# Side-chain replacements in a minibinder against a peptidase M15A domain

The site on this target, a peptidase M15A C-terminal domain-containing protein from a marine sediment metagenome, poses a mixed chemical problem. A binder must pair with a strand edge, cover nonpolar side chains and accommodate both acidic and basic neighbors. All structures and effects described here are computed, and none is measured by experiment.

Target: MSTKESINDFQISRNFNLREFISPDNDEVKIDYRLVVICERLRRELDTPIIVTSGYRTKAHNKRVGGSKNSYHIEGLAADMIAKGVSLRKLFIKATKIKGVGGLGWYQDSHIHIDLRKNRVYWIKLKNEPIKYFEHFVGAISYYSAKTIAKIIL

Starting binder, 93 residues: MPRLRYRASGPLPPPENPDADRLSDSELRAPARRFRRLPPGDPFRLVLESEDGTARVELELSREDGGSSIRIIARRLDRAIRRFLERLLRFLR

A model of the two together, with the target as the first chain:
């Protein structure tokens, strides 16, 4: 039996296993249970599986994927995710309504990022564009629409 | 099956016997209730470790504004640790 399978196989909540939050480069995981609670709420409210695409990151892995030096992923305080059969837009909007979500990032066609920082902040990462930060939801959504629809930004 | 040792700093009482699998649910519930009532403060640690050192989990516990932080740091989990962690989290969350 694989040591990695044995180490990380723990059903931490109704719908989430600890192994879903591991860093891909080692057999260690760090995760704050508040993040799991948020994931469960998203799963319940969207009525679909939430797939964690990145949870805990080692410092080495975080550097390889271009994360910030002080990324919340390193401390087990962030998760990137998609919702099966549900648009990133709908997932992003739903996440804005979940108490405890601090940072909320939308990576075009890839995933939504949530974290447990104390103050709410939004960001949009479009392909081939730098990340743009927003204090308010409406600003983030308007920017996304303006940049992604051919001249609909009018 | 190796015995599961328990070490804590904070609201859980020091056990006379360090074998975590011998702690009753009532012996876990009372400290968990005390933890949930603590004011916000610095994190403290709970360590579960197999007697032979092959499996280990750490919990970093702190009170935050609006709730509890329970950070789980897993290095190796075996069957005994998983069972105890299920019991412990039931009372902490």

The binder's fourth strand runs along target V29 to Y33, and its second helix lies against target F10. Each design modifies the baseline, the best binder so far. Residues belong to the binder unless marked as the target's.

## 1. R71L and I72L

R71 lies against target K30 and forms a salt bridge with target E75, while I72 contacts target I12 and pairs with the target I31 backbone. With both replaced by leucine, the complex is predicted to form about as readily. L71 lies along target K30 to D32, and L72 keeps the pairing but shifts to target L18. New packing may offset the lost salt bridge. The baseline stays.

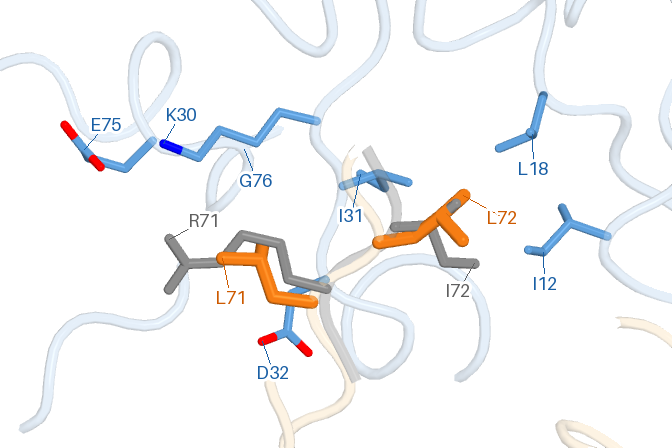
R71L and I72L near target I12, L18, K30 and E75, with old side chains gray, new ones orange and target residues blue. Here and below, any dashes link polar atoms that lie close in one sampled model; a bond that most other predictions lack is treated as absent in the text.

## 2. A74E and E86L

A74 pairs with the target V29 backbone, and helix residue E86 rests on target F10. This binder is predicted to bind far more weakly than the baseline. No reliable pose emerges. A glutamate near target E28 may be repelled, though E86L could also contribute.

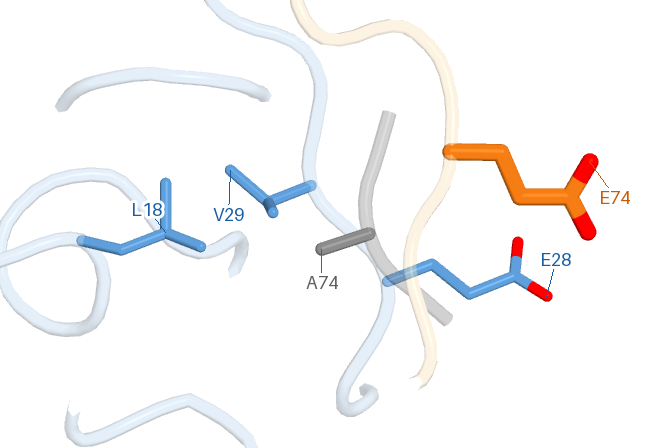
A74E beside target L18, E28 and V29.

## 3. E60L and E86A

E60, on the third strand, has no steady target contact, whereas E86 touches target F10. The variant is predicted to enhance affinity and becomes the baseline. A86 still meets target F10, L60 stays off the interface, and R71 gains contact with target L77. Removing a carboxylate beside an aromatic ring plausibly helps, but neither replacement is isolated.

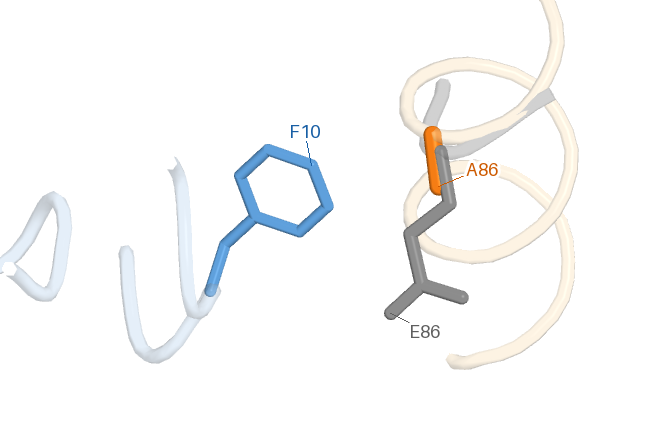
E86A beside target F10.

## 4. R75T and R76G

At the end of the pairing strand, R75 grazes target I7, N8, D27 and E28, and R76 lies against target I7. These replacements are predicted to hinder binding. Both new residues only brush the target. The likely costs are lost packing, a looser backbone and less positive charge near acidic residues.

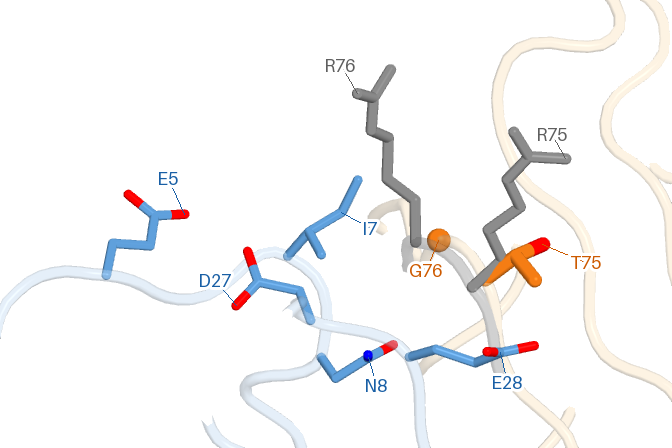
R75T and R76G near target I7, N8, D27 and E28.

## 5. P31Q and F91G

The binder changes at P31 in the first helix and F91 in the second, neither in steady contact with the target. A large impairment of binding is predicted. The new residues also make no steady contact, yet R93 loses its hydrogen bond and packing with target Y33. Glycine may destabilize the helix that positions R93.

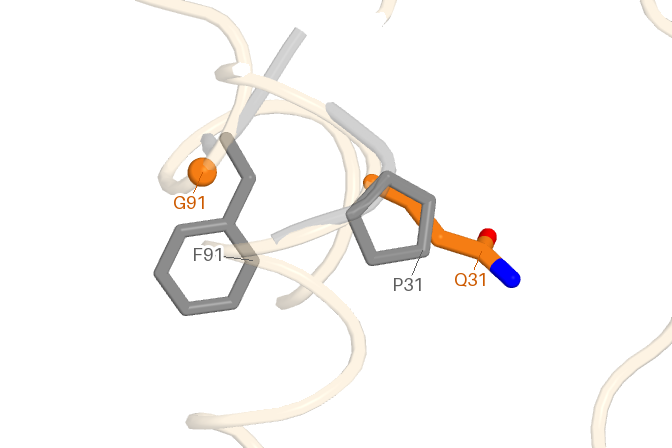
P31Q and F91G, with no target residue close enough to draw.

## 6. I70K and R82L

I70 pairs with the target Y33 backbone, and R82 lies against target D9 and F10. With these replacements, the complex is expected to form far less readily. No dependable pose is found, so the cause is uncertain. Lysine may suit the strand poorly, and leucine removes a positive charge beside target D9.

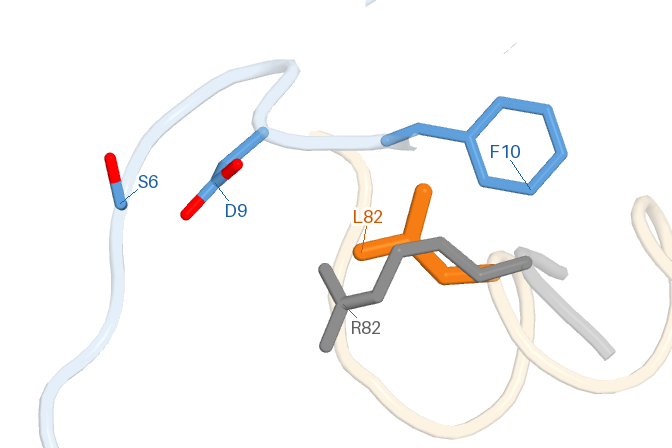
R82L near target S6, D9 and F10.

## 7. S69T and R71E

S69 hydrogen-bonds to target D32, while R71 contacts target K30 and L77 and bridges to target E75. This binder is predicted to bind more weakly than the baseline. T69 trades the hydrogen bond for packing on target R34, and E71 bridges to target K30 instead. The new contacts apparently do not repay those lost.

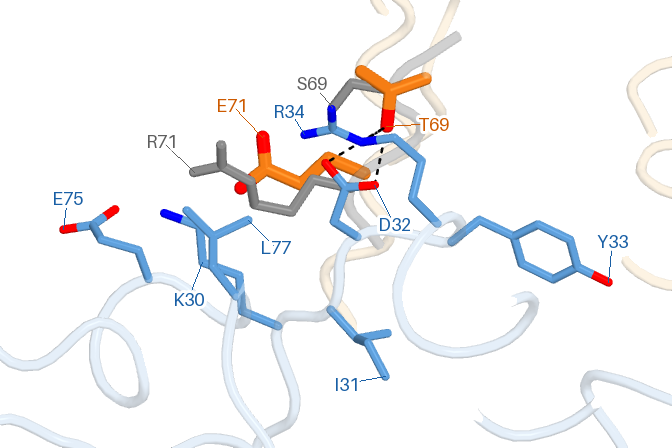
S69T and R71E near target K30, D32, R34 and E75.

## 8. S69D and R93F

S69 hydrogen-bonds to target D32, and the terminal R93 both hydrogen-bonds to and rests on target Y33. The variant is predicted to lower affinity sharply. D69 gains a salt bridge with target R34 but sits close to the like-charged target D32, and F93 keeps only the packing. Repulsion and lost hydrogen bonds probably outweigh the gain.

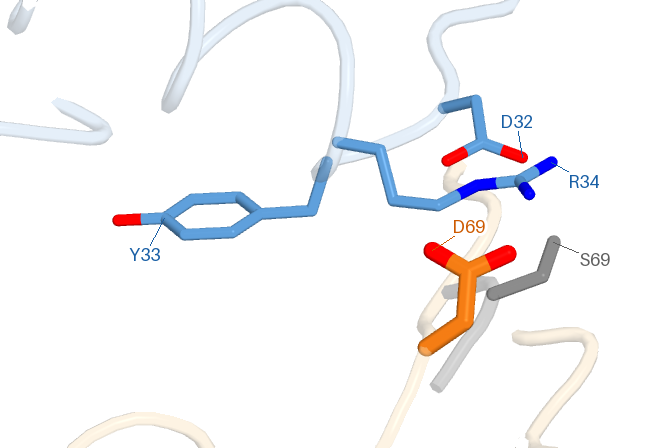
S69D near target D32, Y33 and R34.

## 9. R82H and L89M

R82 contacts target D9 and F10, and L89, two helical turns later, also contacts target F10. Together the replacements are predicted to hinder binding. H82 hydrogen-bonds to the target D9 backbone, M89 moves to target Y33, and new salt bridges appear elsewhere. These gains do not explain the result, though histidine's largely absent charge might.

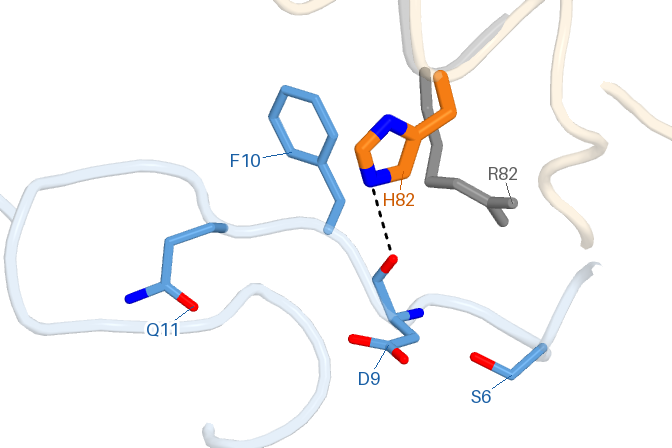
R82H near target S6, D9 and F10.

## 10. I72V and A74D

The binder changes at I72 and A74, which pair with the backbone of target I31 and V29, with I72 also touching target I12. Severe impairment of binding is predicted. The model finds no convincing pose. As in design 2, an acid at position 74 is suspect, although the shorter valine may also cost packing.

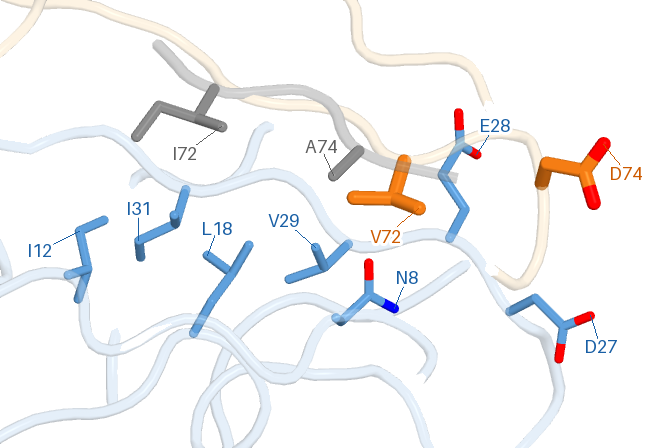
I72V and A74D laid onto the earlier design's pose, near target I12, D27, E28, V29 and I31.

## 11. S68T and I72D

S68 only skims target R34, whereas I72 contacts target I12 and pairs with target I31. After these replacements, the complex is predicted to form much less readily. Its pose is unresolved. Burying aspartate in a nonpolar patch is a likelier cause than the conservative S68T.

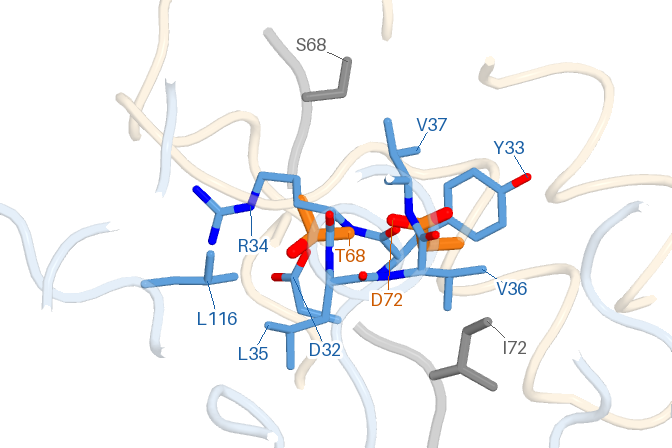
S68T and I72D laid onto the earlier design's pose, near target D32, Y33 and R34.

## 12. R76H and L85V

R76 rests on target I7, and L85 on target F10. This binder is expected to bind more weakly than the baseline. H76 makes only glancing contact. V85 still reaches target F10, but A86 and L89 no longer do, and I72 leaves target I12. The shorter, β-branched valine may alter how the helix sits.

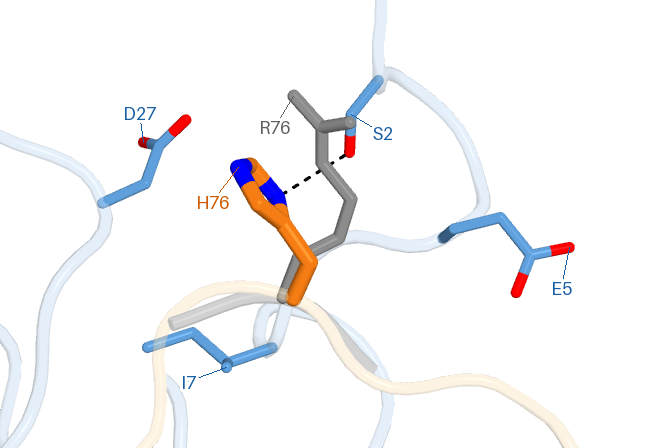
R76H near target E5, I7 and D27.

## 13. R82Y and L85F

R82 and L85 both contact target F10, and R82 also meets target D9. The variant is predicted to lower affinity greatly. Both new rings touch target F10, and L77 gains hydrogen bonds to target N8, but position 82 loses target D9. Crowding or the lost charge may be responsible.

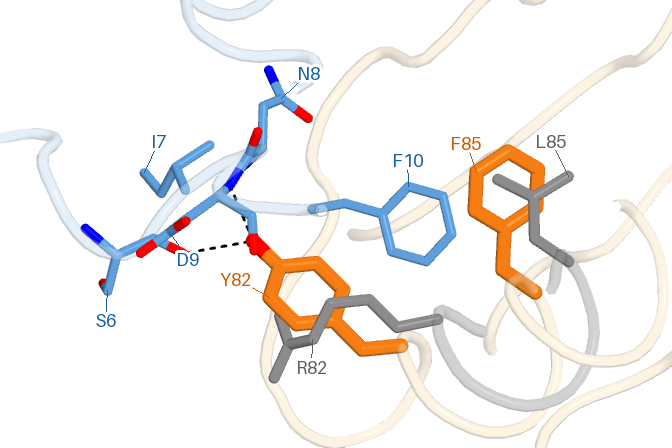
R82Y and L85F near target N8, D9 and F10.

## 14. L77Y and R82Y

Loop residue L77 lies against target N8 and F10, and R82 against target D9 and F10. These replacements are predicted to hinder binding severely. Y77 loses target F10, while Y82 contacts it and target L18 and hydrogen-bonds to target N8. Both designs containing Y82 fare badly, which casts suspicion on that residue without isolating it.

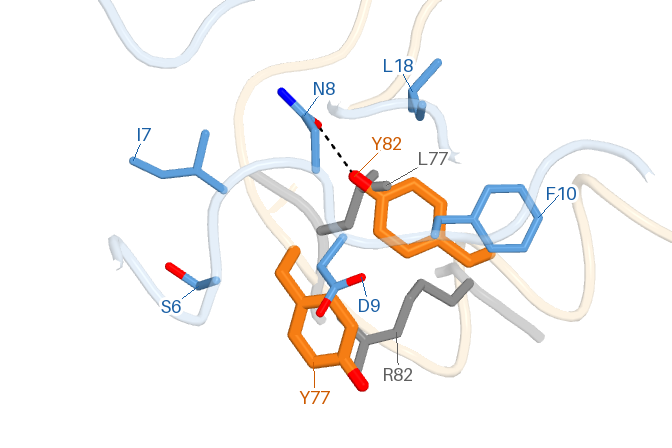
L77Y and R82Y near target N8, F10 and L18.

## 15. R82K and L89M

The binder changes at R82, which meets target D9 and F10, and at L89, which meets target F10. Enhanced binding is predicted, and this becomes the baseline. K82 keeps target F10 and hydrogen-bonds to the target D9 backbone. M89 spans target I12 and Y33, and R93 gains a hydrogen bond to the target I12 backbone. Design 9 differs only at position 82, so lysine outperforms histidine here, perhaps through its charge and flexibility.

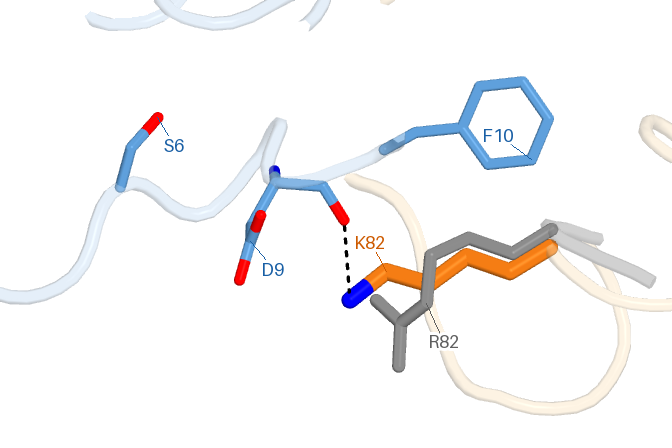
R82K near target S6, D9 and F10.

## 16. I70R and R93L

I70 pairs with target Y33, while R93 rests on that residue and hydrogen-bonds to it and to the target I12 backbone. With these replacements, the complex is predicted to form far less readily. R70 keeps the pairing, but L93 retains only packing, and R71 loses target K30 and L77. As in design 8, losing the R93 hydrogen bonds may contribute.

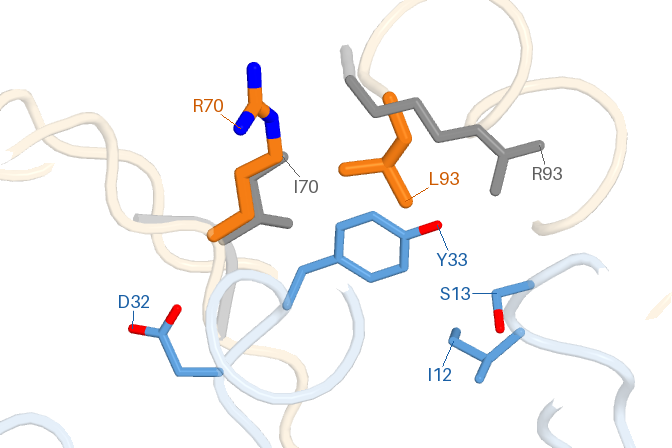
I70R and R93L near target I12, D32 and Y33.

## 17. F44G and R75K

F44, on the second strand, has no steady target contact, and R75 lies against target E28. This binder is predicted to bind more strongly and becomes the baseline. G44 remains off the interface, and K75 only grazes target I7, N8, D27 and E28. The contacts do not explain the gain.

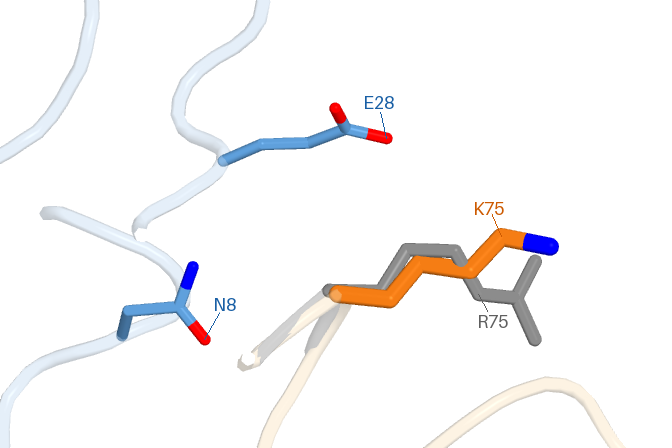
R75K near target N8 and E28.

## 18. K75R and L77S

K75 brushes target D27, E28 and nearby residues, while L77 makes backbone hydrogen bonds to target I7 and N8 and contacts target F10. The variant is predicted to lower affinity. R75 also makes only light contact, and S77 bonds to target I7 but loses target N8 and F10. Reduced cover of that ring is a plausible cause, although K75R may contribute.

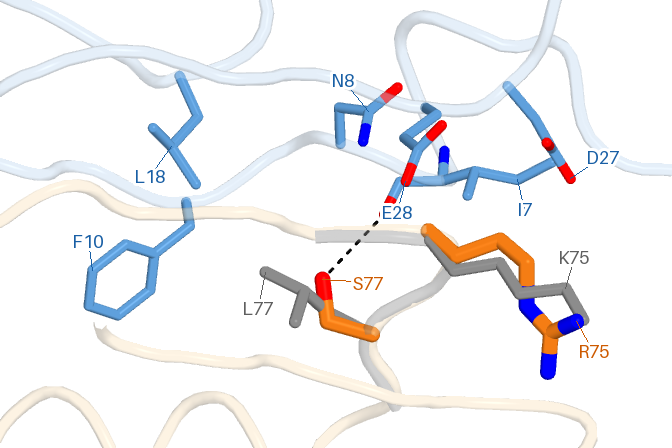
K75R and L77S near target I7, N8, F10 and E28.

## What the target favors

The best binder is design 17, carrying F44G, E60L, R75K, R82K, E86A and L89M. It has a confidently modelled interface and is predicted to bind far better than the start.

Final binder: MPRLRYRASGPLPPPENPDADRLSDSELRAPARRFRRLPPGDPGRLVLESEDGTARVELLLSREDGGSSIRIIAKRLDRAIKRFLARLMRFLR

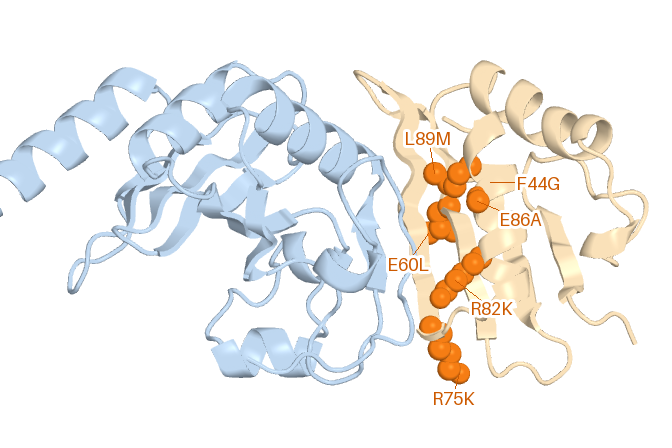
The final complex, with the target pale blue, the binder pale orange and side chains that differ from the start as orange spheres.

The predictions favor a strand that pairs with target Y33, I31 and V29 through positions 70, 72 and 74, carrying isoleucine, a large aliphatic residue and alanine, respectively. Around it, S69 hydrogen-bonds to target D32, R76 covers target I7, and position 71 takes arginine to reach target E75, although leucine is tolerated alongside I72L.

Target F10 is best enclosed by L77, K82, L85 and A86, with lysine also bonding to the target D9 backbone. M89 and R93 cover target Y33 and reach target I12. Because replacements come in pairs, most individual preferences remain inferences. The predictions disfavor designs with acids at 69, 71, 72 or 74, bases at 70, added aromatic rings around target F10, glycine at 91, or a nonpolar residue in place of R93.